Interviewer: The target is a toxin co-regulated pilus biosynthesis protein Q C-terminal domain-containing protein from Oxalobacteraceae, possibly just one domain of it: MPPAPVKAAPPPLPTWEILPRDRSVRTALERWTASAGWQLSWELAVDYPVVARTSISGTFETAVEAVAQSLERAEVPVKAVMYRGNRVLRIVAKGSE

The starting binder is a nanobody, numbered sequentially along its chain: QVQLVESGGGLVQSGDSLRLSCTASGRTSSLNVMGWYRQAPGKRRELVADIIGDKFANYADSVKGRFTISRDNTKDTVYLQMNSLKPEDTAVYYCNAFSLFRPLDYWGKGTQVTVSS

Where do they meet?

Designer: On the target, a strand including Thr54 to Ser57, a helix including Thr62 to Leu71, and the loop from Pro49 to Arg53, with Val25 and Arg73 nearby. The binder's CDR1 hydrogen-bonds near the helix's end, CDR2 spans helix and strand, and CDR3 reaches the loop and helix. All structures and binding outcomes here are computed predictions, not measurements.

Interviewer: What happens with proline in place of the binder's Phe56?

Designer: That CDR2 ring lies against the target's Thr62, Glu65, Ala66 and Gln69. The substitution is strongly disfavored by the calculation, and no reliable pose emerges. Proline probably cannot cover that helix face, and it also constrains the backbone.

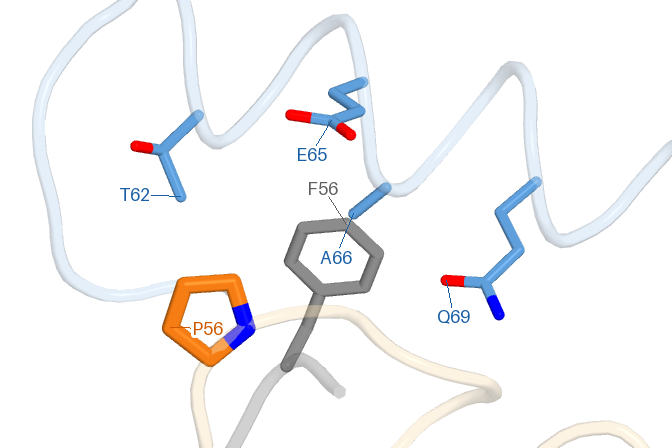
Proline in place of Phe56, overlaid on the earlier pose near the target's Thr62, Glu65, Ala66 and Gln69, with the old side chain gray, the new one orange and target residues blue. Here and below, any dashes link polar atoms that lie close in one sampled model; the discussion ignores those that don't recur across predictions.

Interviewer: And tyrosine in place of Asp50, serine in place of Lys55 and leucine in place of Phe56?

Designer: In CDR2, Asp50 has no steady contact, Lys55 grazes the target's Glu65 and Gln69, and Phe56 covers the helix. The modelled interface deteriorates sharply, leaving the binder's placement uncertain. Losing the ring may matter, but this trial cannot separate the substitutions.

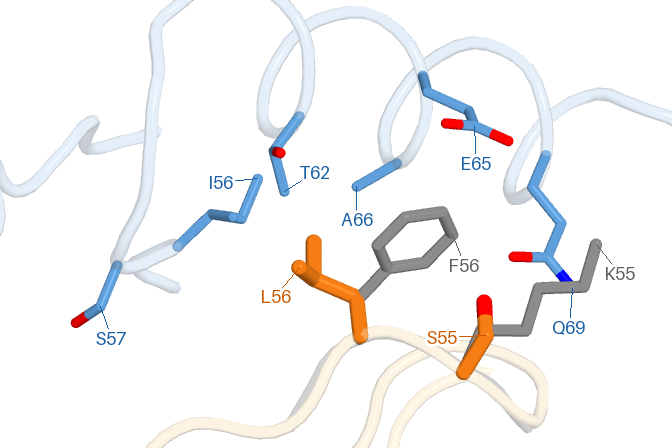
Leucine in place of Phe56 and serine in place of Lys55, overlaid on the earlier pose near the target's Thr62, Glu65, Ala66 and Gln69.

Interviewer: What about isoleucine in place of Phe56, alone?

Designer: This exchanges the ring on the helix for a branched hydrophobic side chain. It is computed to be unfavorable, again without a dependable pose. Hydrophobicity alone seems insufficient, and a broad, flat surface may fit better. The starting design remains the running best.

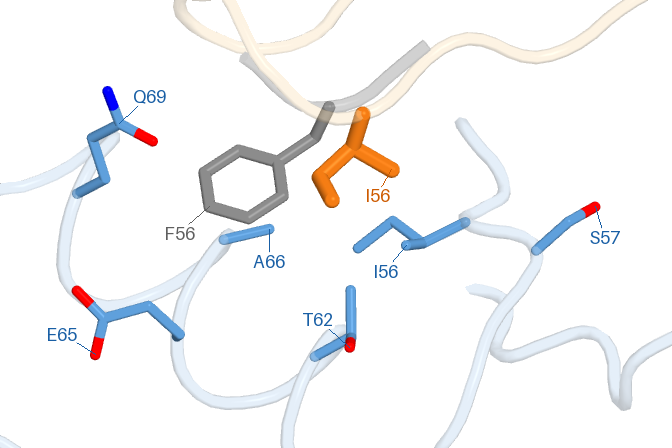
Isoleucine in place of Phe56, near the target's Ile56, Thr62, Glu65, Ala66 and Gln69.

Interviewer: In CDR3, how does tyrosine in place of Phe101 fare?

Designer: Phe101 nestles against the target's Val25, Ser70 and Leu71. The modelled interface improves greatly, and this becomes the running best. Tyrosine keeps those contacts and adds a hydrogen bond to Ser70. It likely suits a hydrophobic patch with a polar edge.

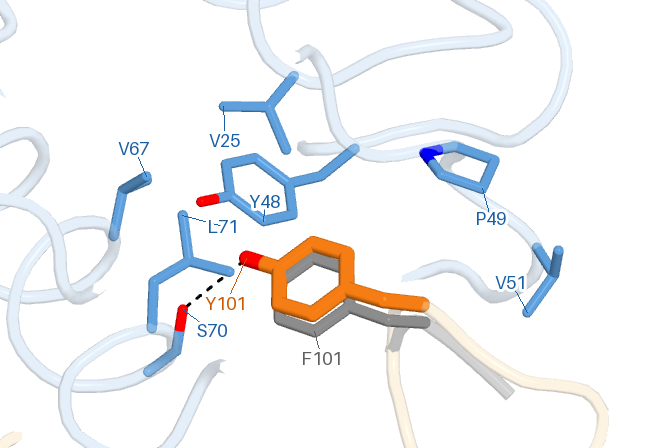
Tyrosine in place of Phe101, near the target's Val25, Ser70 and Leu71.

Interviewer: Now take arginine in place of Lys55, with tyrosine in place of both Phe56 and Phe98.

Designer: Lys55 brushes the target's Gln69, Phe56 covers the helix, and Phe98, in CDR3, rests on the target's Ala52. The combination is disfavored by the calculation and is dropped. Arg55 and Tyr56 keep the old contacts, while Tyr98 adds a hydrogen bond to the backbone of the target's Arg53. These contacts don't explain the decline.

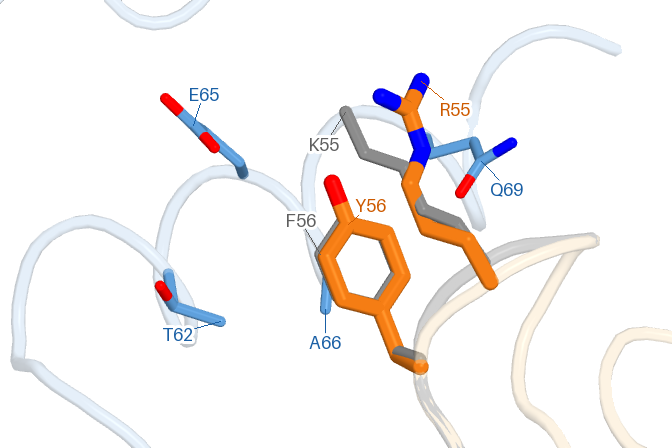
Tyrosine in place of Phe56 and arginine in place of Lys55, near the target's Thr62, Glu65, Ala66 and Gln69.

Interviewer: What of histidine in place of Lys55, with methionine in place of both Phe56 and Leu100?

Designer: Lys55 and Phe56 sit as before. Leu100, in CDR3, packs against the target's Ala52 and Thr54 and makes a backbone-to-backbone hydrogen bond with Val51. The set is computed to be highly unfavorable, with no trustworthy pose. Flexible methionines may fit less snugly, though no single substitution can be blamed.

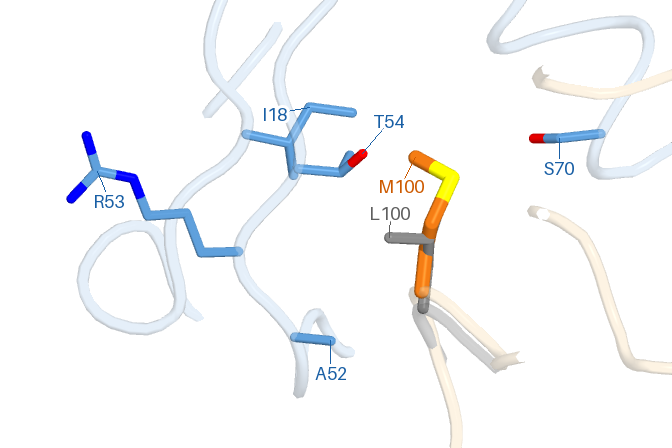
Methionine in place of Leu100, near the target's Ile18, Ala52, Arg53 and Thr54.

Interviewer: Suppose we have leucine in place of Ile52 and tyrosine in place of Phe98?

Designer: The binder's Ile52, in CDR2, touches the target's Ile56, and Phe98 touches the target's Ala52. The pair is favored by the calculation and joins Tyr101 in the running best. Both contacts persist, and Tyr98 again bonds to the target's Arg53 backbone. The binder's Asn58 gains packing against the target's Ser55, while its Asp54 loses a hydrogen bond to Gln69. Either the reshaped packing or the new bond could be responsible.

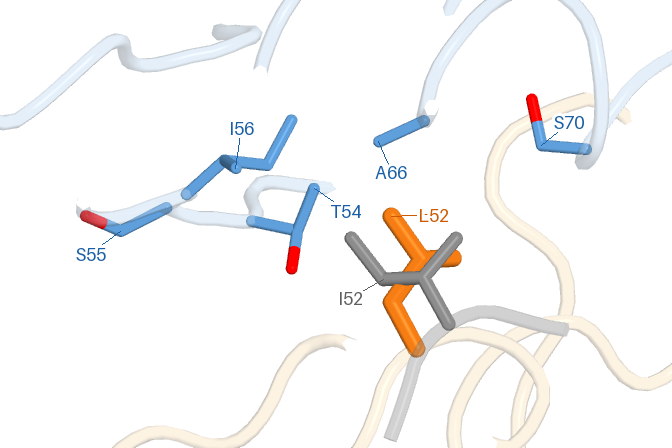
Leucine in place of Ile52, near the target's Thr54, Ser55, Ile56, Ala66 and Ser70.

Interviewer: How about tyrosine in place of Asn58?

Designer: This CDR2 asparagine leans on the target's Ser55 and hydrogen-bonds to its backbone. The modelled interface is essentially unchanged in quality, so Asn58 stays. Tyrosine keeps the packing but loses the bond, while the binder's Leu52 gains contact with the target's Ala66, and Phe56 with Gln69. Gains and loss may cancel.

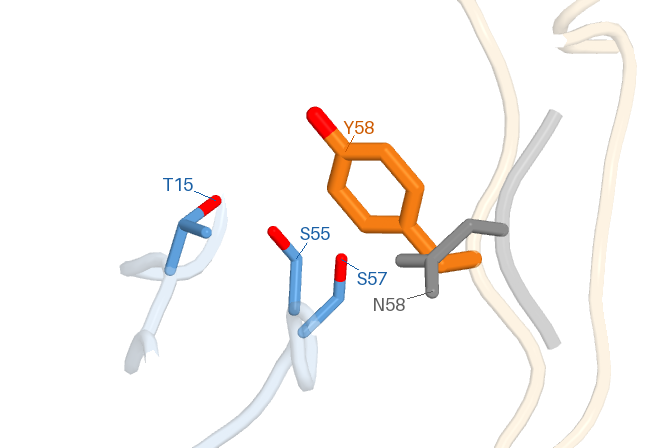
Tyrosine in place of Asn58, near the target's Thr15, Ser55 and Ser57.

Interviewer: And tyrosine in place of Phe56, by itself?

Designer: In the running best, Phe56 contacts the target's Thr62, Glu65 and Ala66. The substitution is computed to be favorable and is carried forward. Tyr56 lies against the target's Ile56, Thr62 and Ala66, and a salt bridge from the binder's Lys55 to Glu65 disappears. The ring may sit better between helix and strand. Both this tyrosine and Tyr98 belong to an earlier disfavored combination, so context seems to matter.

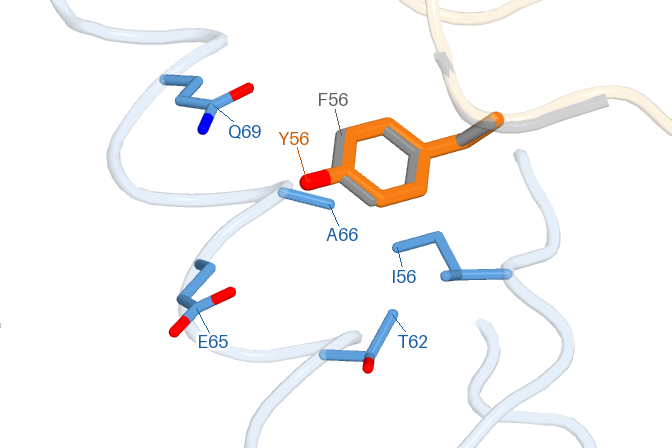
Tyrosine in place of Phe56, near the target's Ile56, Thr62, Glu65, Ala66 and Gln69.

Interviewer: What happens with valine in place of Leu52, and glycine in place of both Ser99 and Tyr101?

Designer: Leu52 meets the target's Ile56, and Ser99 skims its Val51 and Ala52. Tyr101 packs against Val25, Val50, Ser70 and Leu71, hydrogen-bonding to Ser70. The modelled interface deteriorates severely, and no clear pose remains. Removing the ring probably empties that patch, and glycines may loosen CDR3, but the effects are entangled.

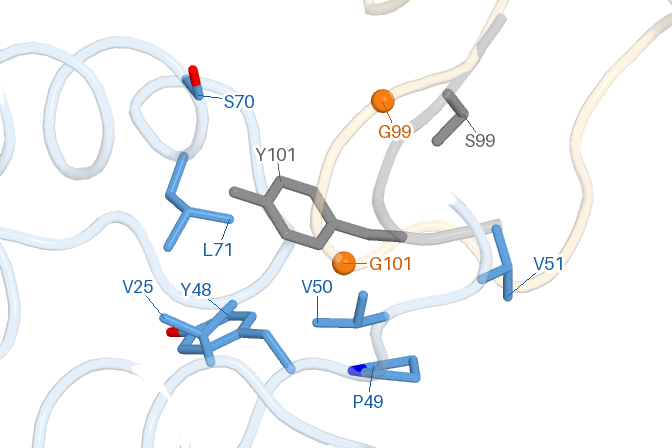
Glycine in place of Tyr101 and Ser99, near the target's Val25, Val50, Val51, Ser70 and Leu71.

Interviewer: Consider asparagine in place of Tyr56, with lysine in place of both Asn58 and Tyr101.

Designer: Tyr56 spans the target's helix and strand, Asn58 bonds to its Ser55 backbone, and Tyr101 fills the patch by Leu71. This trial is heavily disfavored by the calculation, with no credible placement. Putting polar or charged groups where rings meet hydrophobic surface is a plausible cause.

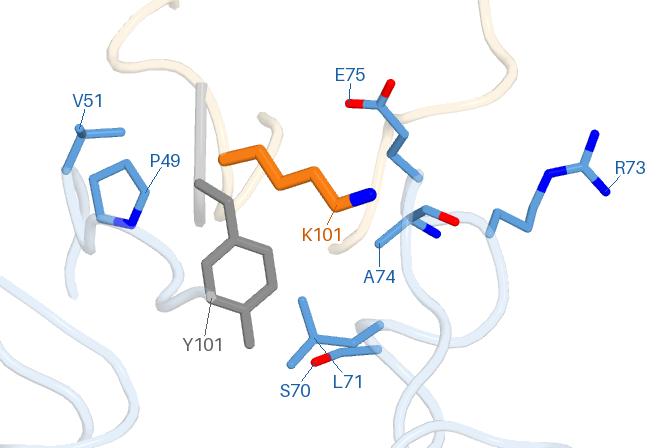
Lysine in place of Tyr101, overlaid on the earlier pose near the target's Val51, Ser70, Leu71 and Arg73.

Interviewer: What about aspartate in place of Val33 and serine in place of Leu100?

Designer: Val33, in CDR1, only just reaches the target's Thr54, while Leu100 packs against Ala52 and Thr54. The pair is computed to be very unfavorable, and the pose is unresolved. Serine may be too small to replace leucine's packing, and aspartate may bring a charge with no partner.

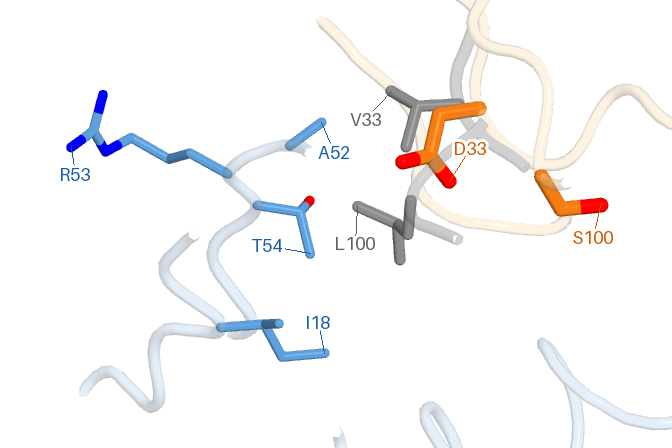
Serine in place of Leu100 and aspartate in place of Val33, overlaid on the earlier pose near the target's Ile18, Ala52 and Thr54.

Interviewer: And threonine in place of Ser29 with glutamate in place of Leu100?

Designer: Ser29, in CDR1, now has only marginal contact with the target's Arg73, and Leu100 sits as before. The modelled interface deteriorates markedly, again without a reliable pose. Burying glutamate's charge could be costly. Leucine's size and shape seem important, although it is never replaced alone.

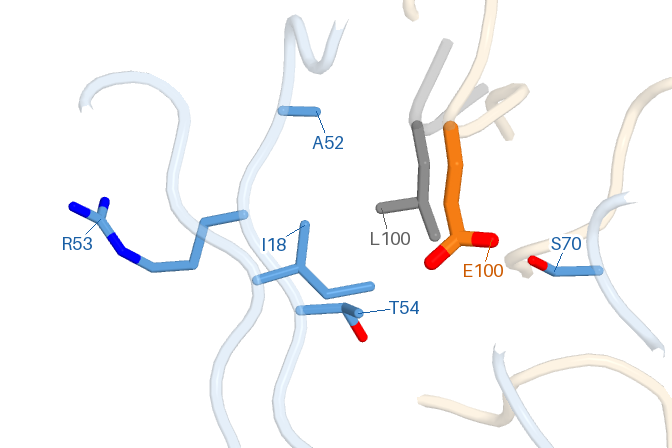
Glutamate in place of Leu100, overlaid on the earlier pose near the target's Ile18, Ala52, Arg53 and Thr54.

Interviewer: How does it go with isoleucine in place of Leu31, arginine in place of Lys55 and asparagine in place of Ser99?

Designer: Leu31, in CDR1, has no steady contact. Lys55 grazes the target's Gln69, and Ser99 its Val51 and Ala52. The set is strongly disfavored by the calculation. Ile31 still lacks steady contact and Asn99 brushes Val51, yet Arg55 forms a salt bridge with the target's Glu65, and Asn58 gains a hydrogen bond to Ser55. The contacts leave the drop unexplained.

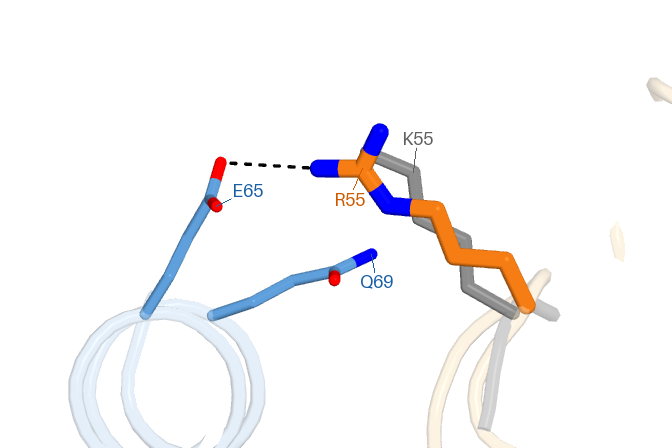
Arginine in place of Lys55, near the target's Glu65 and Gln69.

Interviewer: What of leucine in place of Gly53, arginine in place of Lys55 and proline in place of Ala57?

Designer: All are in CDR2. Gly53 and Ala57 make no steady contact, and Lys55 skims the target's Gln69. The modelled interface improves, making this the running best. Leu53 packs against the target's Gln69 and Ser70, and Tyr56 gains a hydrogen bond to Gln69. Arg55 remains peripheral, and Pro57 has no steady contact. Leucine may fill unused space and proline may stiffen the loop, but neither effect is isolated.

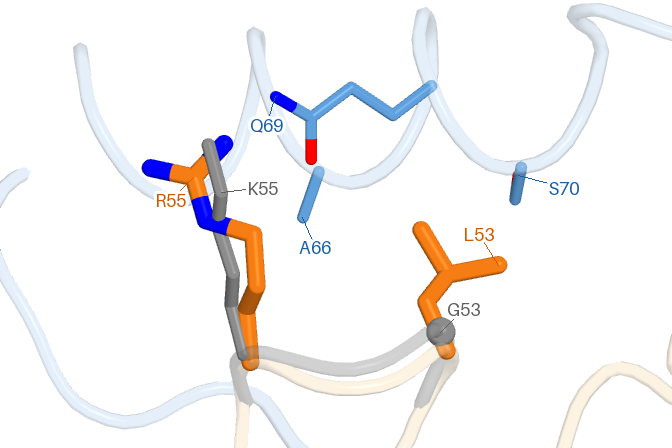
Leucine in place of Gly53 and arginine in place of Lys55, near the target's Ala66, Gln69 and Ser70.

Interviewer: And threonine in place of Ser29, leucine in place of Tyr98 and aspartate in place of Ser99?

Designer: Ser29 lightly touches the target's Arg73, and Ser99 its Val51 and Ala52. Tyr98 rests on Ala52 and bonds to the Arg53 backbone. The combination is computed to be unfavorable and is dropped. Leu98 keeps the packing but loses the bond, and the binder's Asn32 loses its bond to the target's Ser70 backbone. Asp99 stays marginal. Those losses may outweigh new hydrogen bonds from Thr29's backbone to Arg73 and from Asn58 to Ser55.

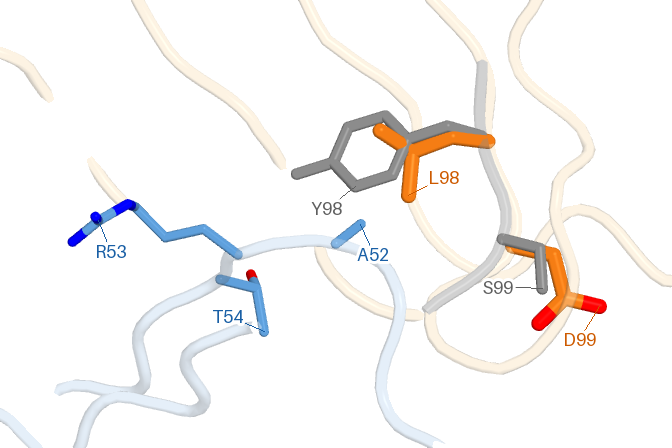
Leucine in place of Tyr98 and aspartate in place of Ser99, near the target's Ala52, Arg53 and Thr54.

Interviewer: Which design comes out best overall?

Designer: The one carrying Leu52, Leu53, Arg55, Tyr56, Pro57, Tyr98 and Tyr101. It is strongly favored over the start by the calculation, and its interface is predicted with confidence.

Its sequence is: QVQLVESGGGLVQSGDSLRLSCTASGRTSSLNVMGWYRQAPGKRRELVADILLDRYPNYADSVKGRFTISRDNTKDTVYLQMNSLKPEDTAVYYCNAYSLYRPLDYWGKGTQVTVSS

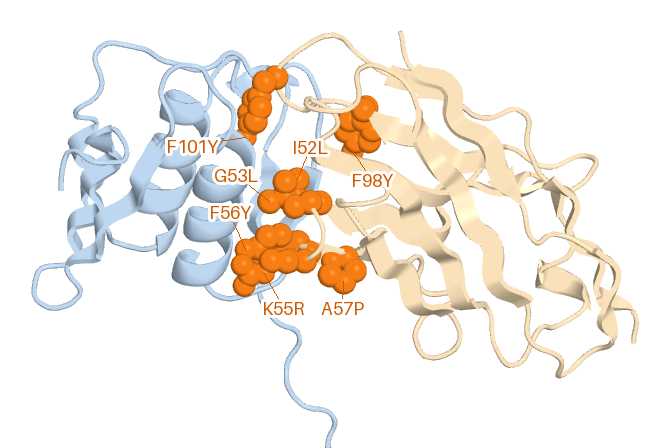
The whole final complex, with the target pale blue, the binder pale orange and the side chains that differ from the start as orange spheres.

Interviewer: So what does this target want from a binder?

Designer: The predictions favor aromatic rings at binder positions 56 and 101, ideally tyrosines, each supported by a single substitution. Tyr101 covers the target's Val25, Val50 and Leu71 and bonds to Ser70. Tyr56 covers its Ile56, Thr62 and Ala66 and bonds to Gln69.

With evidence only from combined substitutions, they also favor leucines at binder position 52 against the target's Ile56, at 53 against Gln69 and Ser70, and at 100 against Ala52 and Thr54. Backbone hydrogen bonds complete the interface: the binder's Tyr98 to the target's Arg53, Leu100 to Val51, Asn32 to Ser70 and Asn58 to Ser55, though tyrosine does about as well at 58.

The predictions argue against losing either main ring, or putting small or charged residues at 100 or 101. Nor is an added salt bridge or hydrogen bond enough to make a design favored.